Biochemist: The target is the plasmid stabilization system protein ParE, from Bacteroidia.

Target sequence: MQNIYKLIWANEALLSLKEIIEYLEANWTQTEIKKFARLLDKHLNLLLKNPFLYPKDPALHNLRKAVISKQVSIFYRITSTEIHIISLFDNRQNPQKMRK

Starting binder: QEFYSLYVKPEGDKYLFIDEKGNKVLLSADELFKEFEKFAEEILSRDPYNIINIIVLRSLSNFSPKEFLDLLKEAGKTNPIAKEFAKKYEDFLK

Computed backbone of the complex, before any changes:
């Protein structure tokens, strides 16, 4: 039997995604929004199938970085049978204020 | 740091769901969709037709694409928002 992973979203990741959605809705067509949705869906499914695809990066406090487009990356961690989506970064927006 | 997941397991024609207090409850498709709708409104964006929210809801709940579409279609028999989600998600899967 293969272990089945599940996705756990940090609040900060959901807030970043909300900001990305708002940016896309304000500045881009429905075609571009659908394209982002397909990239997101693809990479979430890739992580569920192969969570170790991307290496840990000591410079990122051992987070793993999945680059889903030229502008957007997912930062995640693996814990037991869970994939924790810690944050998303989008370089098209004004810098988000991230606090410790 | 707060973390979110929507634990769901299909169980016959209903769905096992773990509520905010950690209780296991057995929900119909319509009741489960209302929990997803509540989560989207409180945590995600308020646009019920946003394809990205639909994708995130599926990812939080561990449904396969077919299982999620089946849920949306069943809930859509009585819930107009679920019907629109089902239509949008079905088109997305093509």
């Amino acid at each position: 039997m293969q272990n089945i992973y599940k996705l756990i979203w940090a609040n900060e990741a959901l807030l970043s995604l909300k900001e990305i959605i708002e940016y896309l809705e304000a500045n881009w067509t429905q075609t571009e929004i659908k394209k982002f949705a397909r990239l997101l869906d693809k990479h979430l499914n890739l992580l569920l199938k192969n969570p170790f695809l991307y290496p840990k990066d000591p410079a990122l406090h051992n987070l793993r970085k999945a680059v889903i487009s030229k502008q957007v990356s997912i930062f995640y961690r693996i814990t037991s049978t869970e994939i924790h989506i810690i944050s998303l970064f989008d370089n098209r927006q004004n810098p988000q204020k991230m606090r410790k | 740091q707060e973390f979110y997941s929507l634990y769901v397991k299909p169980e016959g024609d209903k769905y096992l769901f773990i509520d905010e207090k950690g209780n296991k409850v057995l929900l119909s498709a319509d009741e489960l969709f209302k929990e997803f709708e509540k989560f989207a409104e409180e945590i995600l964006s308020r646009d019920p037709y946003n394809i990205i929210n639909i994708i995130v809801l599926r990812s939080l709940s561990n449904f396969s694409p077919k299982e999620f579409l089946d849920l949306l279609k069943e809930a859509g028999k009585t819930n107009p928002i679920a019907k629109e989600f089902a239509k949008k998600y079905e088109d997305f899967l093509k």

Every structure and outcome here is a prediction, and none is a measurement. What does S to H at binder position 59 do?

Structural biologist: Predicted binding is improved. On the binder's second helix, serine hydrogen-bonds to target W9. Histidine instead bonds to target D41 and rests against L7 and L44, so its polar ring probably suits this mix of charged and greasy neighbours. This variant becomes the incumbent.

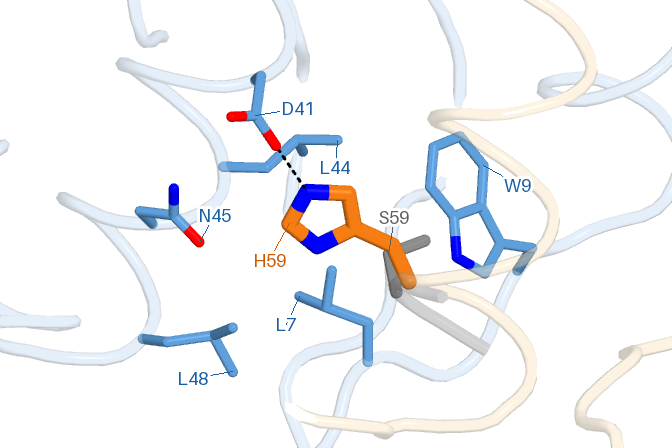
S to H at binder position 59, with the old side chain gray, the new one orange, and target residues including L7, W9, D41 and L44 blue. Dashes in these pictures mark polar contacts in a single prediction; the discussion ignores those that don't recur across predictions.

Biochemist: What about D to Q at position 47?

Structural biologist: It leaves predicted binding essentially unchanged. This loop aspartate lies near the similarly charged target E25. Glutamine removes that pairing but finds no lasting contact, suggesting the repulsion costs little. D47 stays.

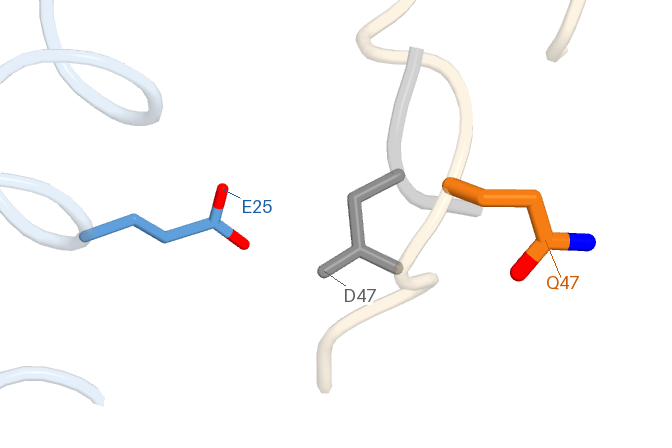
D to Q at binder position 47, beside target E25.

Biochemist: And N to Y at position 53?

Structural biologist: Predicted binding is about the same. From the second helix, asparagine only grazes target I21, whereas tyrosine lies against it. The added contact brings no evident benefit, and the incumbent stands.

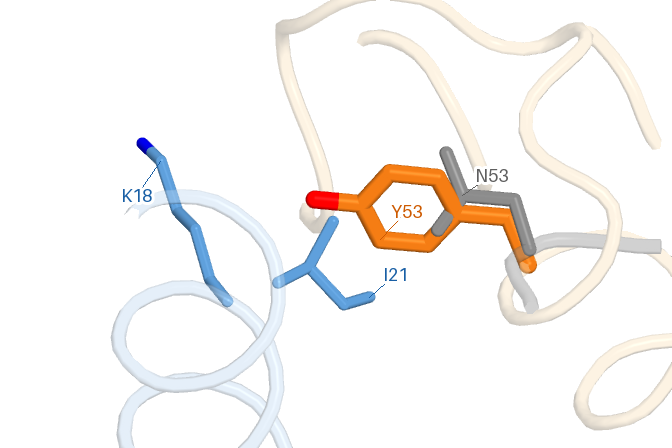
N to Y at binder position 53, with target K18 and I21.

Biochemist: How do S to G at position 45 and V to L at position 56 fare together?

Structural biologist: They improve predicted binding, and both join H59 in the incumbent. In the loop, serine brushes target K18, I21 and E25, while glycine brushes only K18. On the second helix, valine's contact with target L17 gives way to leucine's with W9. Binder S5 and L6 also gain hydrogen bonds to target L7 and K6, though some packing elsewhere disappears. The longer leucine may fit the tryptophan better, but neither mutation can be credited alone.

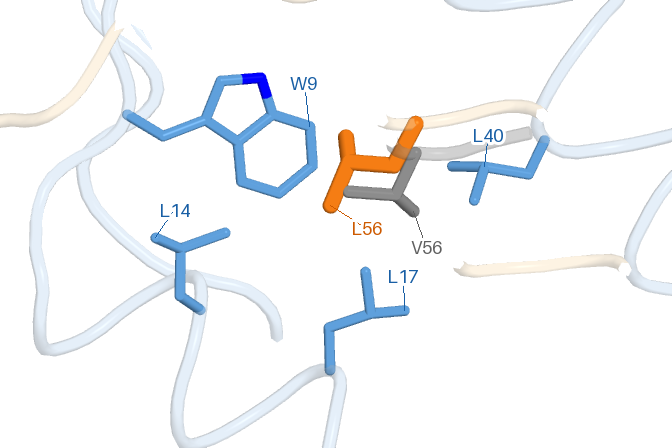
V to L at binder position 56, among target W9, L14, L17 and L40.

Biochemist: What follows from F to Y at position 3 with R to K at position 58?

Structural biologist: Predicted binding is reduced, so neither is kept. In the binder's N-terminal loop, tyrosine retains phenylalanine's contacts with target I8, A10 and I86 and adds H84. On the second helix, lysine loses arginine's salt bridge to target D41 and hydrogen bond to N45. The bonds from binder S5 and L6 also vanish. Either mutation could be responsible.

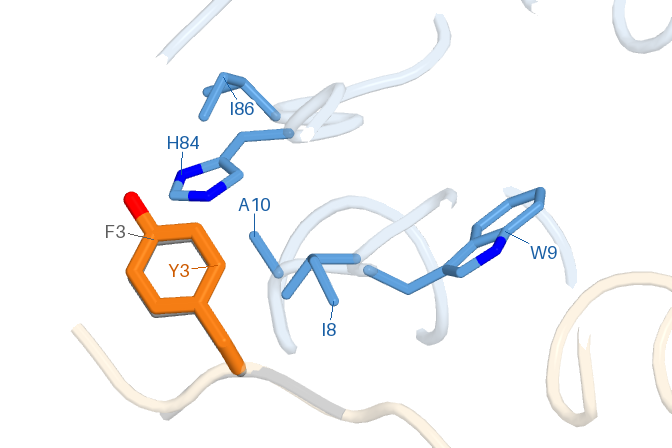
F to Y at binder position 3, with target I8, A10, H84 and I86.

Biochemist: And R to Q at position 58, alone?

Structural biologist: Here predicted binding is practically unchanged, and R58 remains. Glutamine merely skims target D41, giving up both the salt bridge and the bond to N45. Those interactions therefore look dispensable, and losing them probably doesn't explain the previous variant.

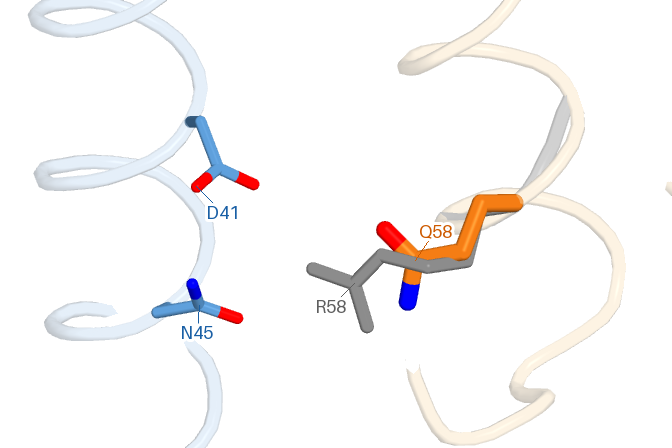
R to Q at binder position 58, near target D41 and N45.

Biochemist: What does R to Q at position 46 do?

Structural biologist: Predicted binding holds about level. The loop arginine lies against target E22 and forms a salt bridge with it, while glutamine has no steady partner. Competition from water may make that charge pair worth little. The incumbent keeps arginine.

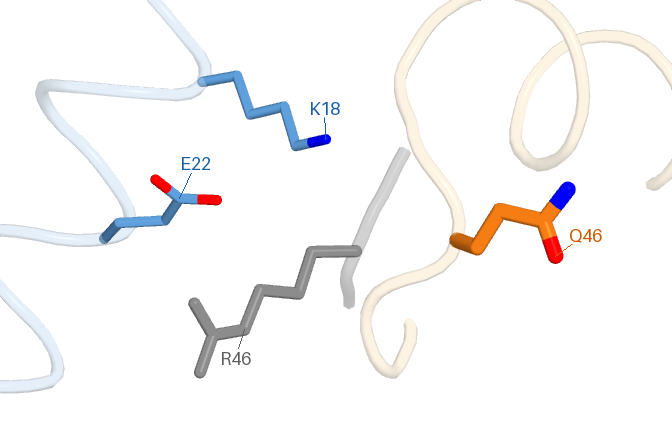
R to Q at binder position 46, with target K18 and E22.

Biochemist: How about Q to E at position 1 plus N to F at position 62?

Structural biologist: That pair reduces predicted binding and is dropped. At the binder's tip, glutamine rests on target A10, whereas glutamate just grazes R77. Loop residue 62 goes from light contacts to packing against target K6 and I8, while binder S5, L6 and Y7 lose interactions with that stretch. The ring may displace them, though its effect isn't separated from the glutamate's.

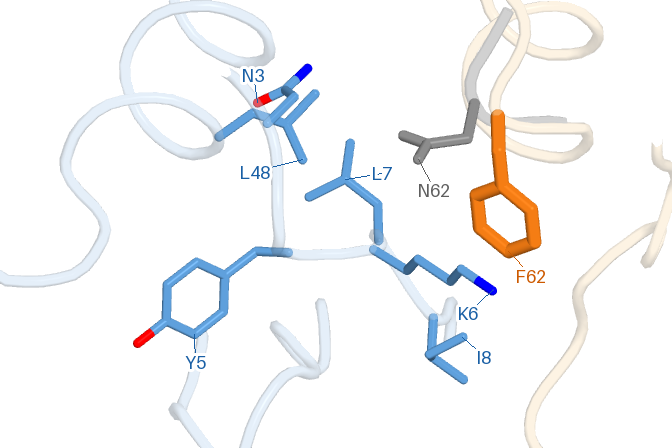
N to F at binder position 62, with target residues including K6 and I8.

Biochemist: What happens with L to R at position 60?

Structural biologist: Predicted binding is greatly reduced. This second-helix leucine packs against target W9, and its backbone hydrogen-bonds to target K6. Arginine loses that bond and scarcely meets the ring. A charged group probably fits this hydrophobic spot poorly, and leucine stays.

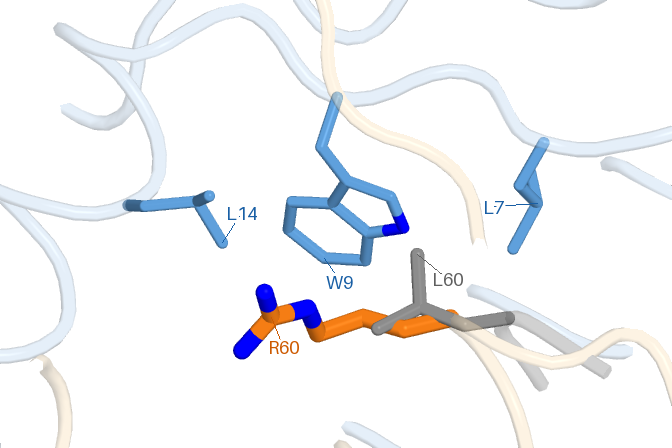
L to R at binder position 60, with target L7, W9 and L14.

Biochemist: And F to Y at position 92?

Structural biologist: There is no appreciable change in predicted binding. From the fourth helix, either ring lies against target A37, R38 and D41. Tyrosine adds a hydrogen bond to D41 and a backbone bond to R38, apparently for little gain, so it isn't adopted.

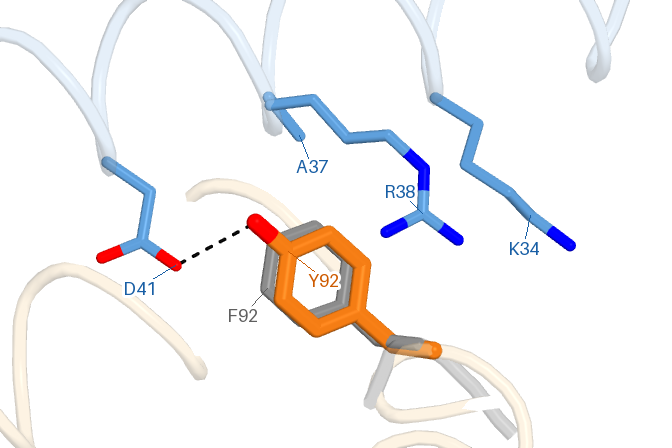
F to Y at binder position 92, with target K34, A37, R38 and D41.

Biochemist: What if N to V at position 62 accompanies F to Y at position 92?

Structural biologist: Then predicted binding is reduced, and the incumbent stands. Tyrosine makes the same contacts as it does alone, which points toward valine as the cause. Like phenylalanine earlier, valine presses against target K6 where asparagine only brushes it. Position 62 may prefer a polar side chain with a light touch.

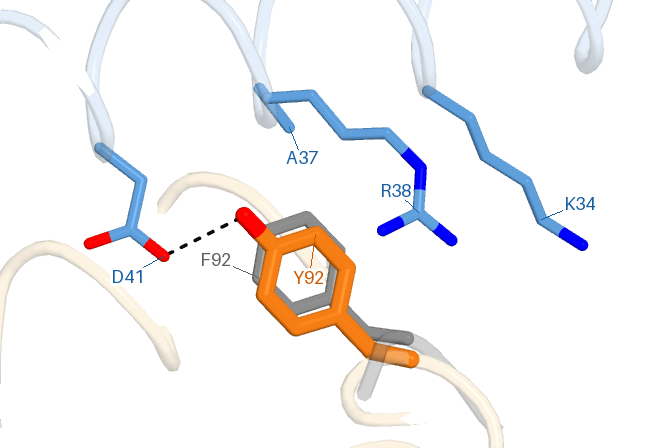
F to Y at binder position 92 in the paired variant, with target K34, A37, R38 and D41.

Biochemist: How does L to D at position 60 fare?

Structural biologist: It sharply reduces predicted binding and is discarded. Aspartate keeps the backbone bond to target K6 but loses leucine's packing against W9. With either charge faring badly here, the nonpolar side chain is probably what matters.

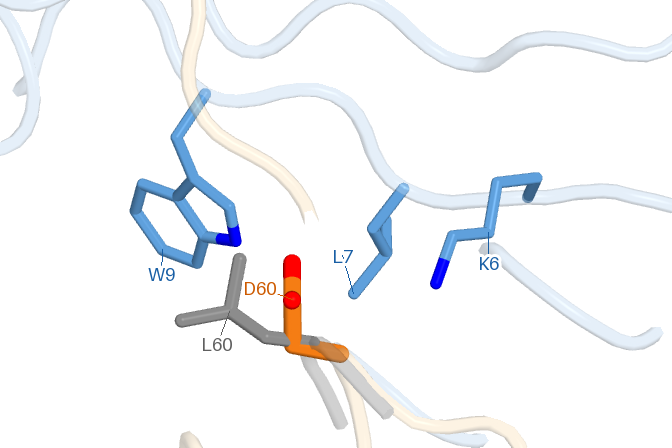
L to D at binder position 60, with target K6, L7 and W9.

Biochemist: And N to D at position 53?

Structural biologist: Predicted binding is roughly unchanged, so N53 stays. Asparagine's faint contact with target I21 gives way to a negative charge near target E25, and binder S5 and L6 lose their hydrogen bonds. Given the tyrosine result too, this position seems tolerant.

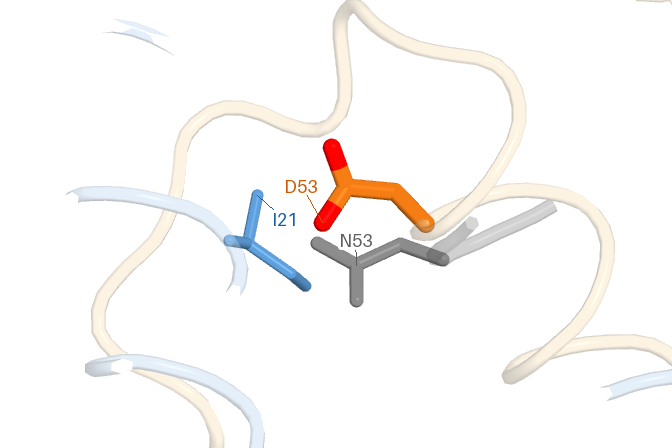
N to D at binder position 53, beside target I21.

Biochemist: What about L to H at position 6?

Structural biologist: Predicted binding is reduced by a wide margin, and leucine is retained. Its backbone, in the N-terminal loop, bonds to target K6. Histidine makes no stable target contact, and binder S5 loses its bond to target L7. Yet the previous variant sheds both bonds without penalty, so they don't explain a drop this large.

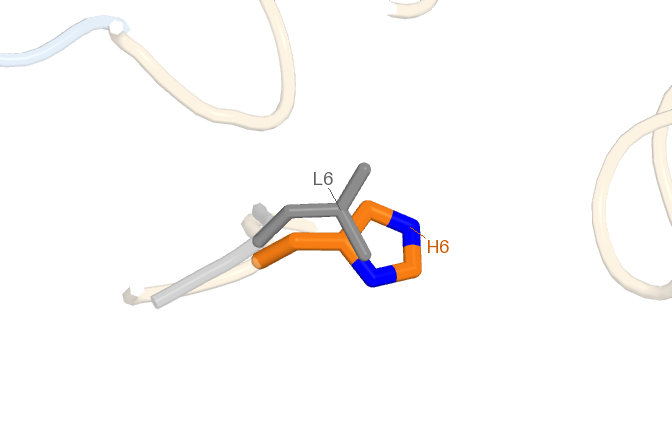
L to H at binder position 6, with no target residue close enough to be drawn.

Biochemist: What comes of E to K at position 2?

Structural biologist: The variant's predicted binding is effectively unchanged. Either loop residue bonds to target N11 backbone to backbone, which probably explains why reversing the charge matters so little. E2 stays.

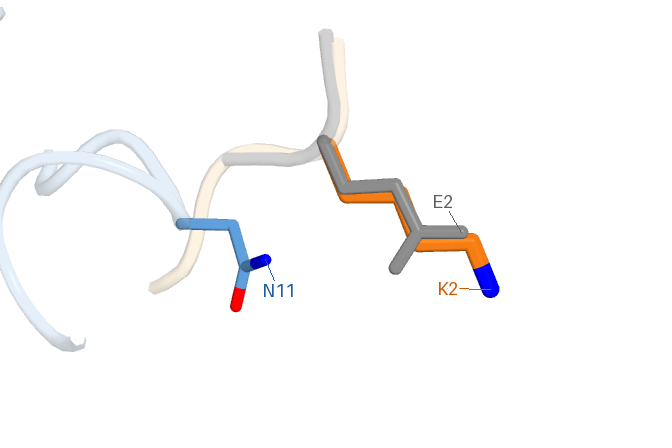
E to K at binder position 2, beside target N11.

Biochemist: And Q to M at position 1 with L to F at position 60?

Structural biologist: Together they reduce predicted binding, and neither is carried forward. Methionine keeps the contact with target A10 and adds I86; phenylalanine keeps target K6 and W9 and adds L14. Packing shifts elsewhere, with binder L44 leaving target L14 and binder I52 leaving target L17. The larger ring may crowd its neighbours, but methionine could also contribute.

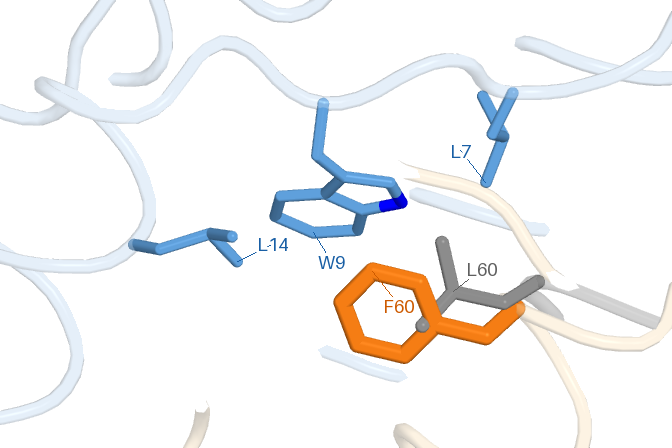
L to F at binder position 60, with target L7, W9 and L14.

Biochemist: Which design is best overall?

Structural biologist: The incumbent carrying S to G at position 45, V to L at position 56 and S to H at position 59. Its predicted binding is greatly improved over the start, and its interface is modelled with confidence.

Final sequence: QEFYSLYVKPEGDKYLFIDEKGNKVLLSADELFKEFEKFAEEILGRDPYNIINIILLRHLSNFSPKEFLDLLKEAGKTNPIAKEFAKKYEDFLK

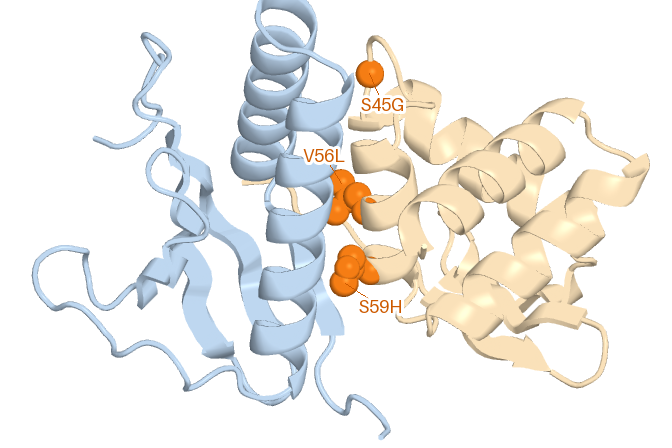
The whole final complex, with the target pale blue, the binder pale orange and side chains that differ from the start as orange spheres.

Biochemist: So what does this target want from a binder?

Structural biologist: The predictions favor aliphatic side chains against target W9, most clearly binder L60, along with L56, which arrives together with G45. They also favor histidine at binder position 59, reaching target L7, L44 and D41. Around these, binder I52, I55 and F92 supply hydrophobic packing near target A37. The binder's N-terminal loop follows the target strand through backbone hydrogen bonds, carrying aromatic F3 and Y4, with leucine much preferred to histidine at position 6.

Above all, the predictions argue against charge at binder position 60. Less certainly, since the mutations come in pairs, they disfavor an aromatic ring there and hydrophobic residues at 62. The salt bridges from binder R46 and R58 each appear optional, and extra contacts alone do not ensure better predicted binding.